Interviewer: The target is 8-oxo-dGTP diphosphatase from Solirubrobacter: MSAIASTRRTLRVARALVESDGCVLLVRRAAWDSLPGQWELPGGKIDRGERVLEGLAREVEEETGLMLADARHVSAREMISPRGNLVREHVYGAGAIGTVTLSDEHDAYAWVEDPFALELTDSAAAAFSLAS

The starting design is a 72-residue minibinder: QDPNTLELYGNYKDGTSQLYTLSNDESELDKIDFSKYPSYTLKTATMTIHIFDKDVAKEEAIKILKLLKALQ

Structure prediction before any mutation:
């Protein structure tokens, strides 16, 4: 019996669509990063062995200081990374507790009624398009 | 909030702010000394943006003023 090894890794990514008072939270990518100055949903890569929600909560707290509340799965999609890895990205809708304190990964944050008023990463634009 | 304006707050460390109310003319930004403030808040009728770098604040203010002009 043999297992056919994949030539690609599956990377798990999760993003939080944090809502408050009719607005959603977006964070701006720092100037030193890839896609600088574009706005994205908080979140990131889920570590090997982490549950998806556990990793999402960790990333959101690291990036924004917020604690997620009442997280619910909204969507998932797959894409191929520039390095050829399969990426499975999950979006969770959630509330949050606390006030925003950014890590150095982001240089601004915004509460917006219409996220398309900001220059979104392709990932963030796809997430909002699927939710509509 | 007037849907055709940008409110730019230059925030001081003591929690007070200087407000600049801008419409659609990017040249209005030339009157602002962005180096004076540790942080900025940009408000429109539909969004509030919090910024911690003077160059980012100017860049985003320009984008908003262009958006407001295009909507008129």
């Amino acid at each position: 019996m043999s297992a056919i090894a994949s030539t690609r890794r599956t990377l798990r990514v999760a993003r939080a669509l944090v809502e408050s008072d009719g607005c959603v939270l977006l964070v701006r990518r720092a100037a030193w990063d890839s896609l600088p100055g574009q706005w994205e949903l908080p979140g990131g890569k889920i570590d090997r062995g982490e549950r998806v929600l556990e990793g999402l909560a960790r990333e959101v707290e690291e990036e924004t200081g917020l604690m997620l509340a009442d997280a619910r799965h909204v969507s998932a999609r797959e894409m191929i990374s520039p390095r050829g890895n399969l990426v499975r990205e999950h979006v969770y809708g959630a509330g949050a507790i606390g006030t925003v304190t950014l890590s150095d990964e982001h240089d601004a944050y915004a509460w917006v009624e219409d996220p398309f008023a900001l220059e979104l990463t392709d990932s963030a634009a796809a997430a909002f398009s699927l939710a509509s | 909030q007037d849907p055709n304006t940008l409110e730019l707050y230059g925030n001081y460390k003591d929690g007070t702010s200087q407000l600049y109310t801008l419409s659609n003319d990017e040249s209005e930004l030339d009157k602002i000394d962005f180096s004076k403030y540790p942080s900025y808040t940009l408000k429109t009728a539909t969004m509030t943006i919090h910024i911690f770098d003077k160059d980012v604040a100017k860049e985003e203010a320009i984008k908003i003023l262009k958006l407001l002009k295009a909507l008129q």

Where do they meet?

Designer: The structures and the effects on binding are all computational predictions, not measurements. The binder's fourth strand pairs with a target strand, with backbone hydrogen bonds from binder T46, T48 and H50 to target E113, W111 and Y109, respectively. Alongside, the binder's second helix faces target R28, W39 and E119. Each variant is compared with the template, the best design so far, and a mutation is carried forward only if it improves on that.

Interviewer: Is E60I, in the binder's second helix, worth making?

Designer: Probably not; binding is predicted to fall sharply. The glutamate rests against target R28 and W39 and forms a salt bridge with the arginine. Isoleucine only grazes those residues and target A108, so it seems to give up both fit and charge pairing.

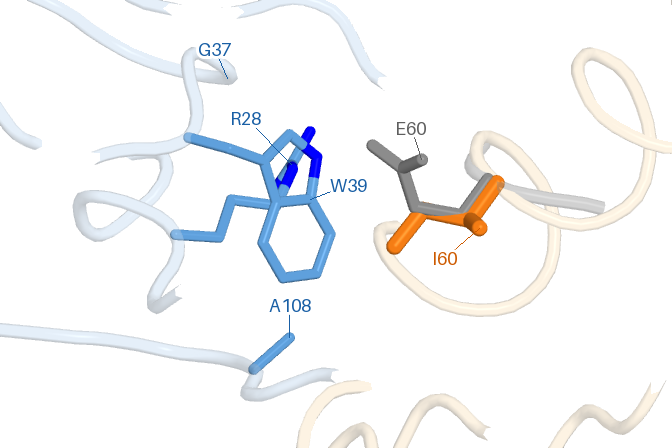
E60I near target R28, G37, W39 and A108, with the old side chain in gray, the new one in orange and target residues in blue. In every panel, a dashed line is a polar contact in that particular model; the text counts only contacts that most of the models share.

Interviewer: Does I49L, in the fourth strand, improve binding, or is it a liability?

Designer: It's a predicted liability. Both side chains sit against target W39 and A110, so the contacts don't explain the drop. Isoleucine branches next to the backbone, which generally suits a strand and may matter here.

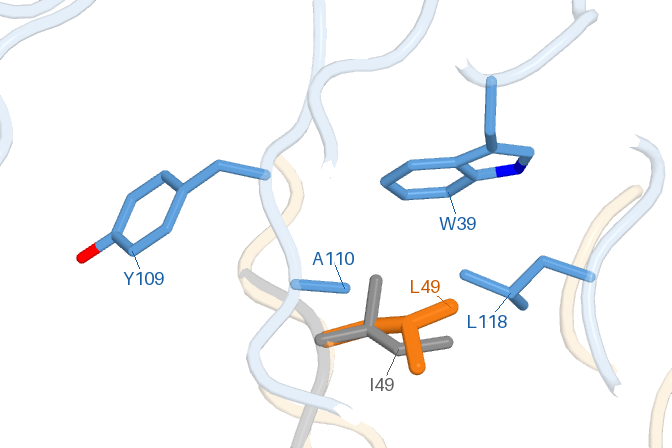
I49L with target W39, Y109, A110 and L118.

Interviewer: After E59F in the second helix, does the binder attach better?

Designer: No, it's expected to attach less well. A salt bridge to target R28 gives way to a ring that only brushes R28 and G37. Binder F52 and E60 gain hydrogen bonds to target D107 and W39, respectively, but E60 stops packing against R28. The ring may unsettle its neighbors while adding little itself.

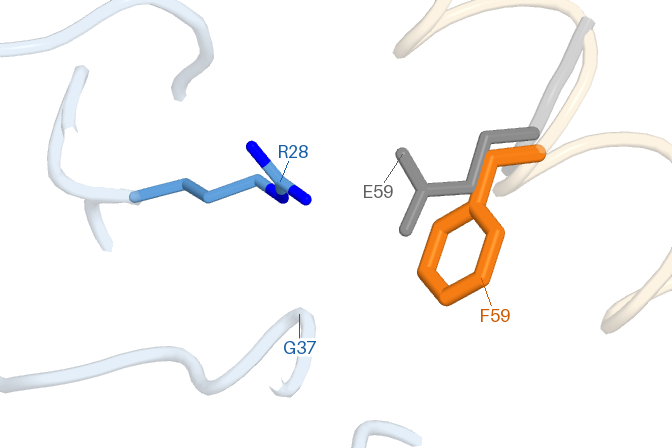
E59F beside target R28 and G37.

Interviewer: Would I49H be worthwhile?

Designer: Probably not; a large loss of binding is predicted. Isoleucine nestles against target W39 and A110, whereas the histidine variant can't be placed on the target reliably, so its contacts are unknown. A polar ring plausibly suits this hydrophobic patch poorly.

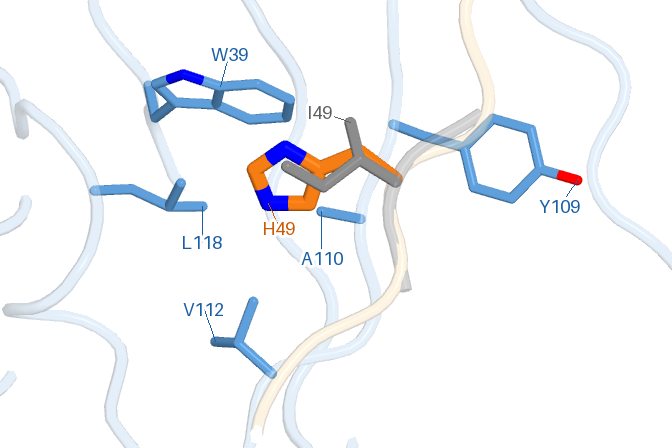
I49H laid onto the template's pose, with target W39, Y109, A110, V112 and L118.

Interviewer: Is T46V, in the loop before the fourth strand, a help or a liability?

Designer: A liability, with weaker binding predicted. The backbone hydrogen bond to target E113 survives, but the packing against that residue goes. Valine has a methyl where threonine has a hydroxyl, and may be a poorer neighbor for a charged side chain.

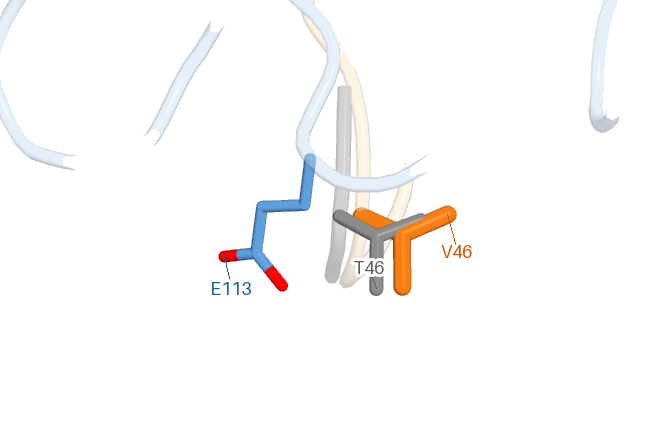
T46V next to target E113.

Interviewer: Does the binder hold on better with K63G in the second helix?

Designer: No, its predicted hold is far weaker. Lysine forms a salt bridge with target E119, despite lying near the positive R28. Glycine makes no lasting contact, and a new backbone hydrogen bond from binder F52 to target D107 doesn't compensate. The lost charge pair is a likely cause, and glycine may also loosen the helix.

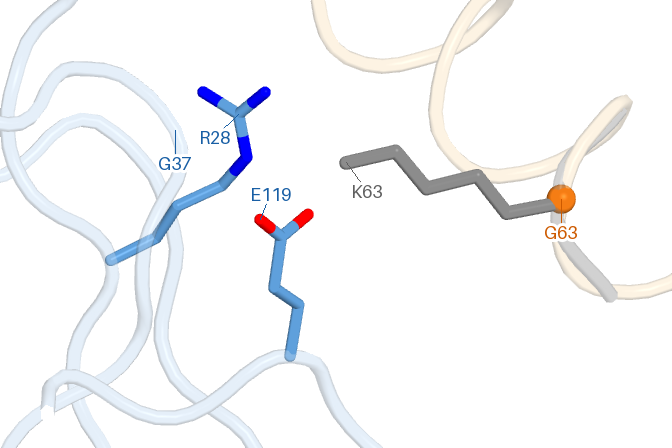
K63G with target R28, G37 and E119.

Interviewer: What about E59V? Worth it?

Designer: Not for binding; little change is expected. Valine gives up the bridge to target R28 and finds no stable partner, and binder E60 loses its packing on R28. Meanwhile, binder F52 and K63 gain hydrogen bonds to the backbones of target D107 and G37, and K63 is no longer close to R28. These shifts may offset one another.

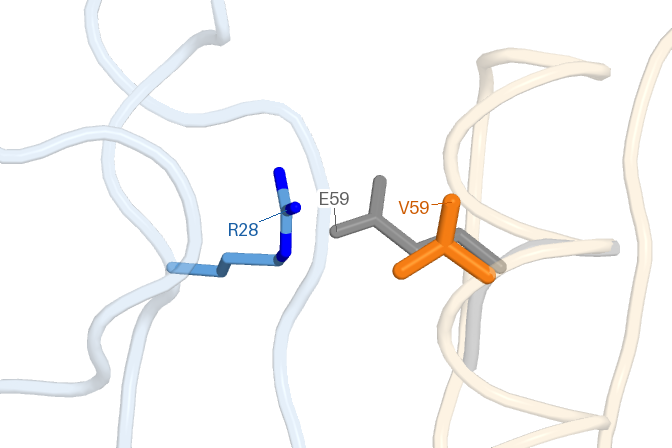
E59V beside target R28.

Interviewer: Does F52V, in the loop after the fourth strand, help binding or harm it?

Designer: Neither; it's predicted to be neutral. Phenylalanine lies against target L102 and Y109, while valine merely skims target D107. The ring's packing apparently contributes less than its size suggests.

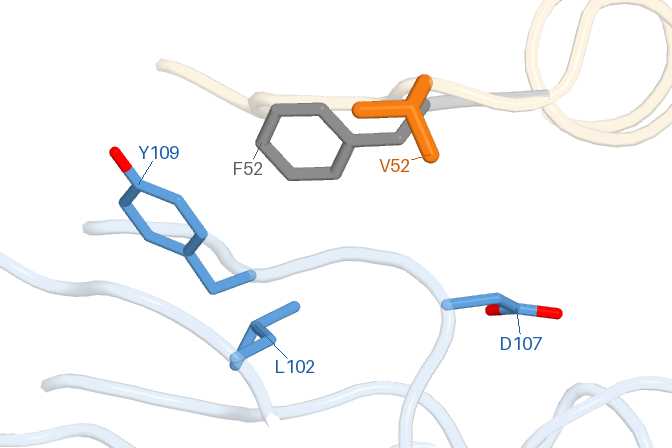
F52V with target L102, D107 and Y109.

Interviewer: With L71K, near the end of the second helix, does the binder attach better?

Designer: Yes, it's predicted to attach better, and L71K joins the template. Neither residue has a lasting contact with the target, so the contacts offer no explanation. Lysine may simply suit a helix end facing water better than leucine does.

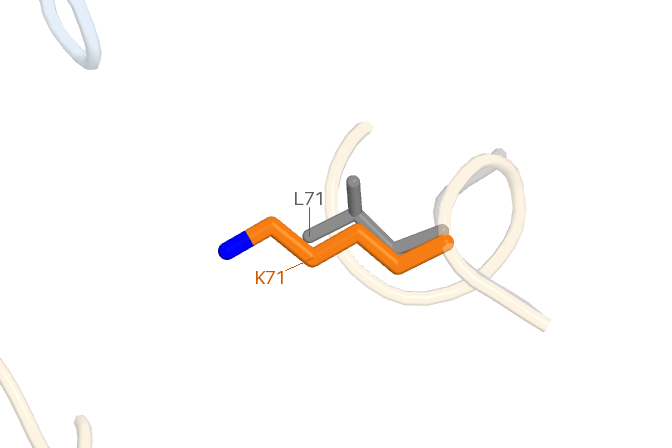
L71K, with no target residue close enough to be drawn.

Interviewer: On this new template, is E60I worth making?

Designer: Probably not; predicted binding again falls steeply. This time isoleucine does lean on target W39, but it lacks the glutamate's packing and salt bridge with R28. Hydrophobic contact with the tryptophan alone appears insufficient.

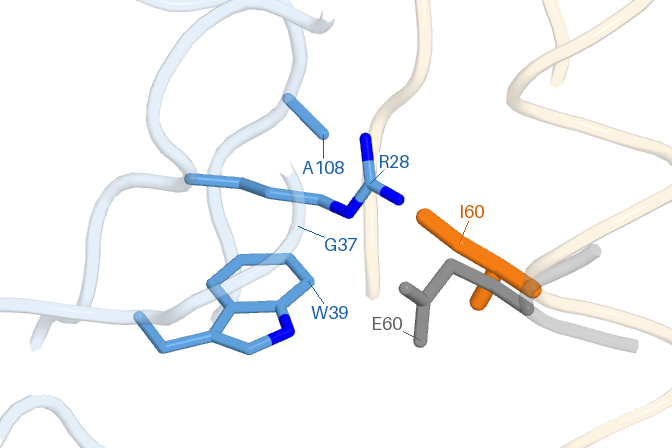
E60I with target R28, G37, W39 and A108.

Interviewer: Is I49E an improvement or a liability?

Designer: A severe liability for predicted binding. Glutamate still meets target W39 and A110, as isoleucine does, though binder E60 loses its packing against target R28. The likely cost is taking a charge out of water and setting it against a nonpolar surface.

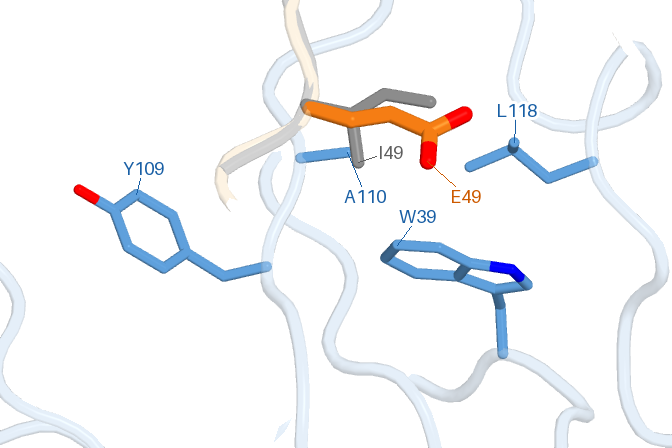
I49E among target W39, Y109, A110 and L118.

Interviewer: Does E59W make the binder attach more firmly?

Designer: No, less firmly, by the prediction. Tryptophan trades the salt bridge with target R28 for contact with target P36, and binder E60 no longer packs against R28. Valine causes that same loss harmlessly, so I suspect that a bulky aromatic ring is itself awkward here.

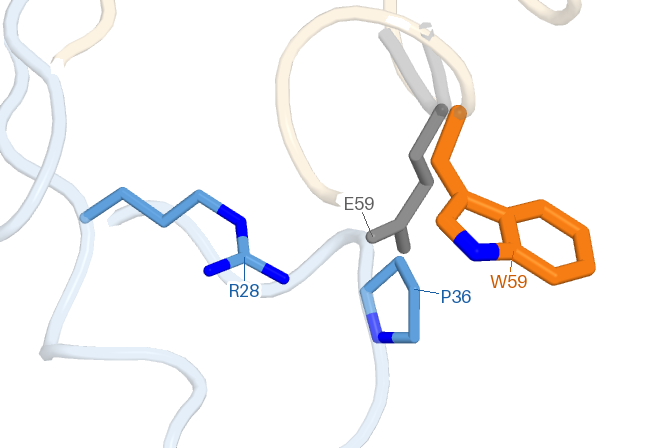
E59W near target R28 and P36.

Interviewer: Is there anything to gain from K63H?

Designer: Probably not; binding is computed to drop a long way. The bridge to target E119 disappears, leaving a faint touch on target A117. Histidine is shorter than lysine and mostly uncharged. Together with the glycine result, that points to a need for reach and positive charge.

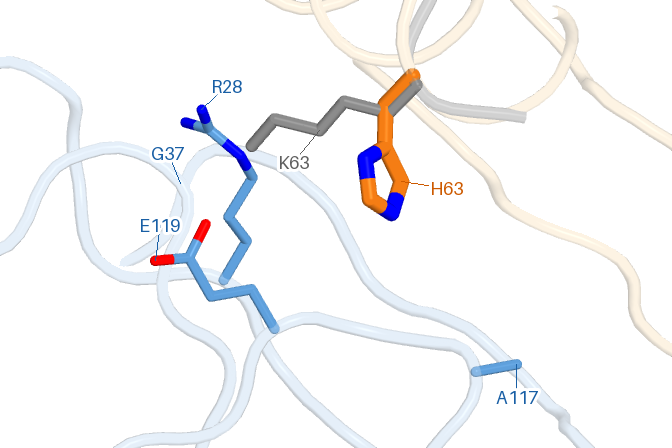
K63H with target R28, G37, A117 and E119.

Interviewer: Does E60D strengthen binding or weaken it?

Designer: It's predicted to weaken it greatly. Aspartate keeps the salt bridge with target R28 but loses the packing against R28 and W39. Binder I51 also stops packing against target A108, and binder V56 against target R28 and D107. Charge alone seems inadequate, and glutamate's extra methylene may let the surrounding surfaces seat properly.

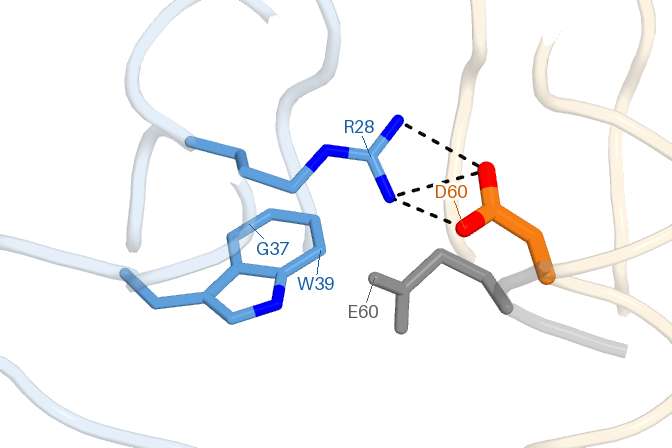
E60D beside target R28, G37 and W39.

Interviewer: After T48Y in the fourth strand, is attachment any better?

Designer: No, it's expected to be about as before. The backbone hydrogen bond to target W111 stays, and tyrosine adds packing against target Y109 and W111. But binder F52 loses its own contact with Y109, so one ring may just be replacing another.

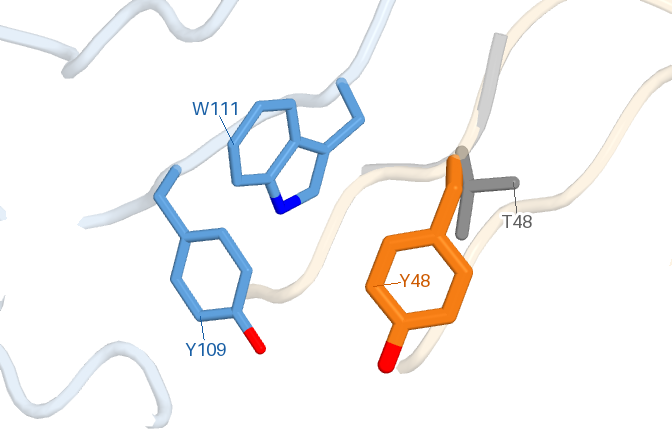
T48Y with target Y109 and W111.

Interviewer: Is I51A, further along that strand, worth it?

Designer: Probably, yes. A gain in binding is predicted, and the template now carries I51A with L71K. Isoleucine presses against target A108, while alanine only lightly touches D107 and A108. A smaller side chain might let the strands settle together more easily, though the contacts don't establish that.

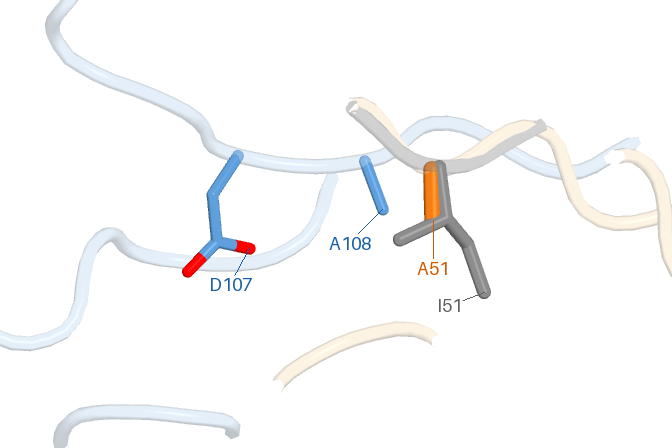
I51A next to target D107 and A108.

Interviewer: Is L67D, in the second helix, a benefit or a liability?

Designer: Neither; modelled binding is about level. Leucine and aspartate both just brush target A117, and binder M47 picks up contact with target L118. This position seems peripheral enough to accept a charge.

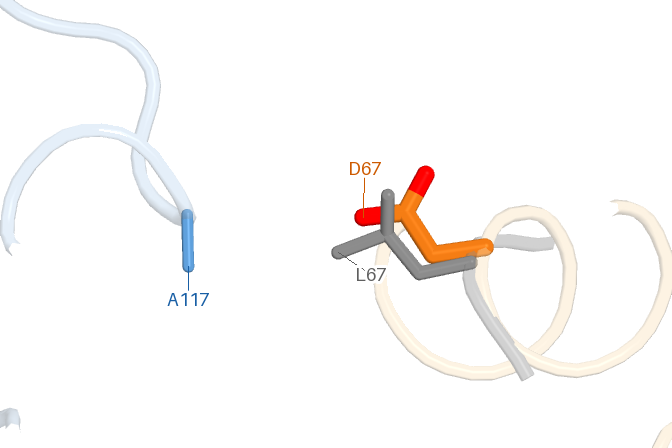
L67D near target A117.

Interviewer: Does the binder attach better with E59M?

Designer: No, the prediction is much the same as for the template. Methionine only grazes target R28 and G37. The salt bridges to R28 from both binder 59 and E60 vanish, as does packing between E60 and R28 and between binder V56 and target D107. New hydrogen bonds, from binder F52 to target D107 and from E60 to target W39, may compensate.

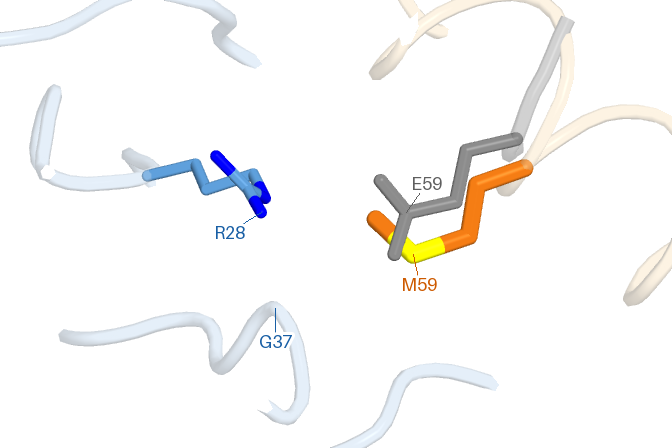
E59M beside target R28 and G37.

Interviewer: Would E60Y be worth making?

Designer: Probably not; binding is predicted to fall. Tyrosine loses the salt bridge but keeps the packing against target R28 and W39, reaches L118 and hydrogen-bonds to W39. Binder F52 gains a backbone bond to target D107, while binder V56 loses contact there. The retained packing may be why this costs less than isoleucine or aspartate.

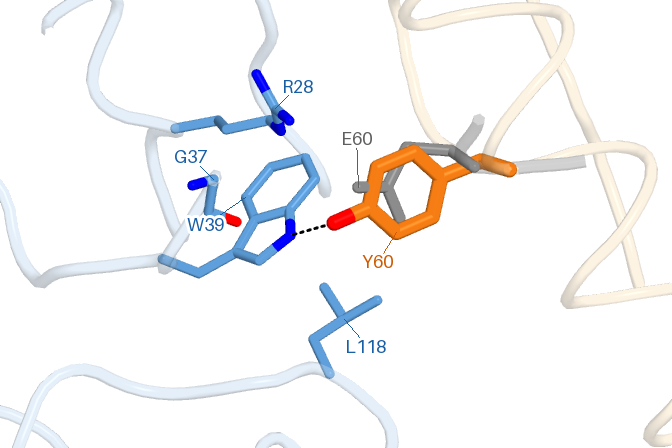
E60Y with target R28, G37, W39 and L118.

Interviewer: Which design comes out best overall?

Designer: The one carrying I51A and L71K. Its modelled interface is confident, and it's predicted to bind far better than the start. Its sequence is: QDPNTLELYGNYKDGTSQLYTLSNDESELDKIDFSKYPSYTLKTATMTIHAFDKDVAKEEAIKILKLLKAKQ

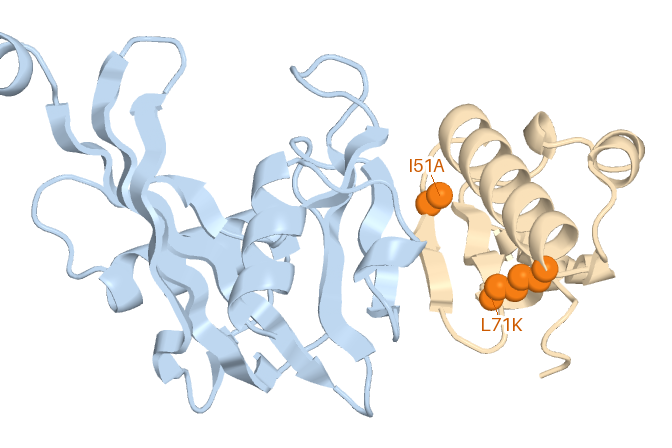
The whole final complex, with the target in pale blue, the binder in pale orange and the changed side chains, A51 and K71, as orange spheres.

Interviewer: So what does this target want from a binder?

Designer: The predictions favor backbone pairing along target Y109, W111 and E113, supported by particular binder side chains. At 49 they favor isoleucine against target W39 and A110; leucine is worse, and histidine or glutamate far worse. At 60 they favor glutamate, which combines negative charge with the length to pack against target R28 and W39. At 63 they favor lysine reaching target E119, and at 46 threonine over valine.

They also prefer a small alanine at binder 51 and lysine at 71, though the reasons are uncertain. Binder positions 48, 52 and 67 each tolerate the one replacement tried, and 59 accepts valine or methionine. The predictions argue against aromatic rings at 59, polar groups at 49, and shortening the side chain or removing the charge at 60 or 63.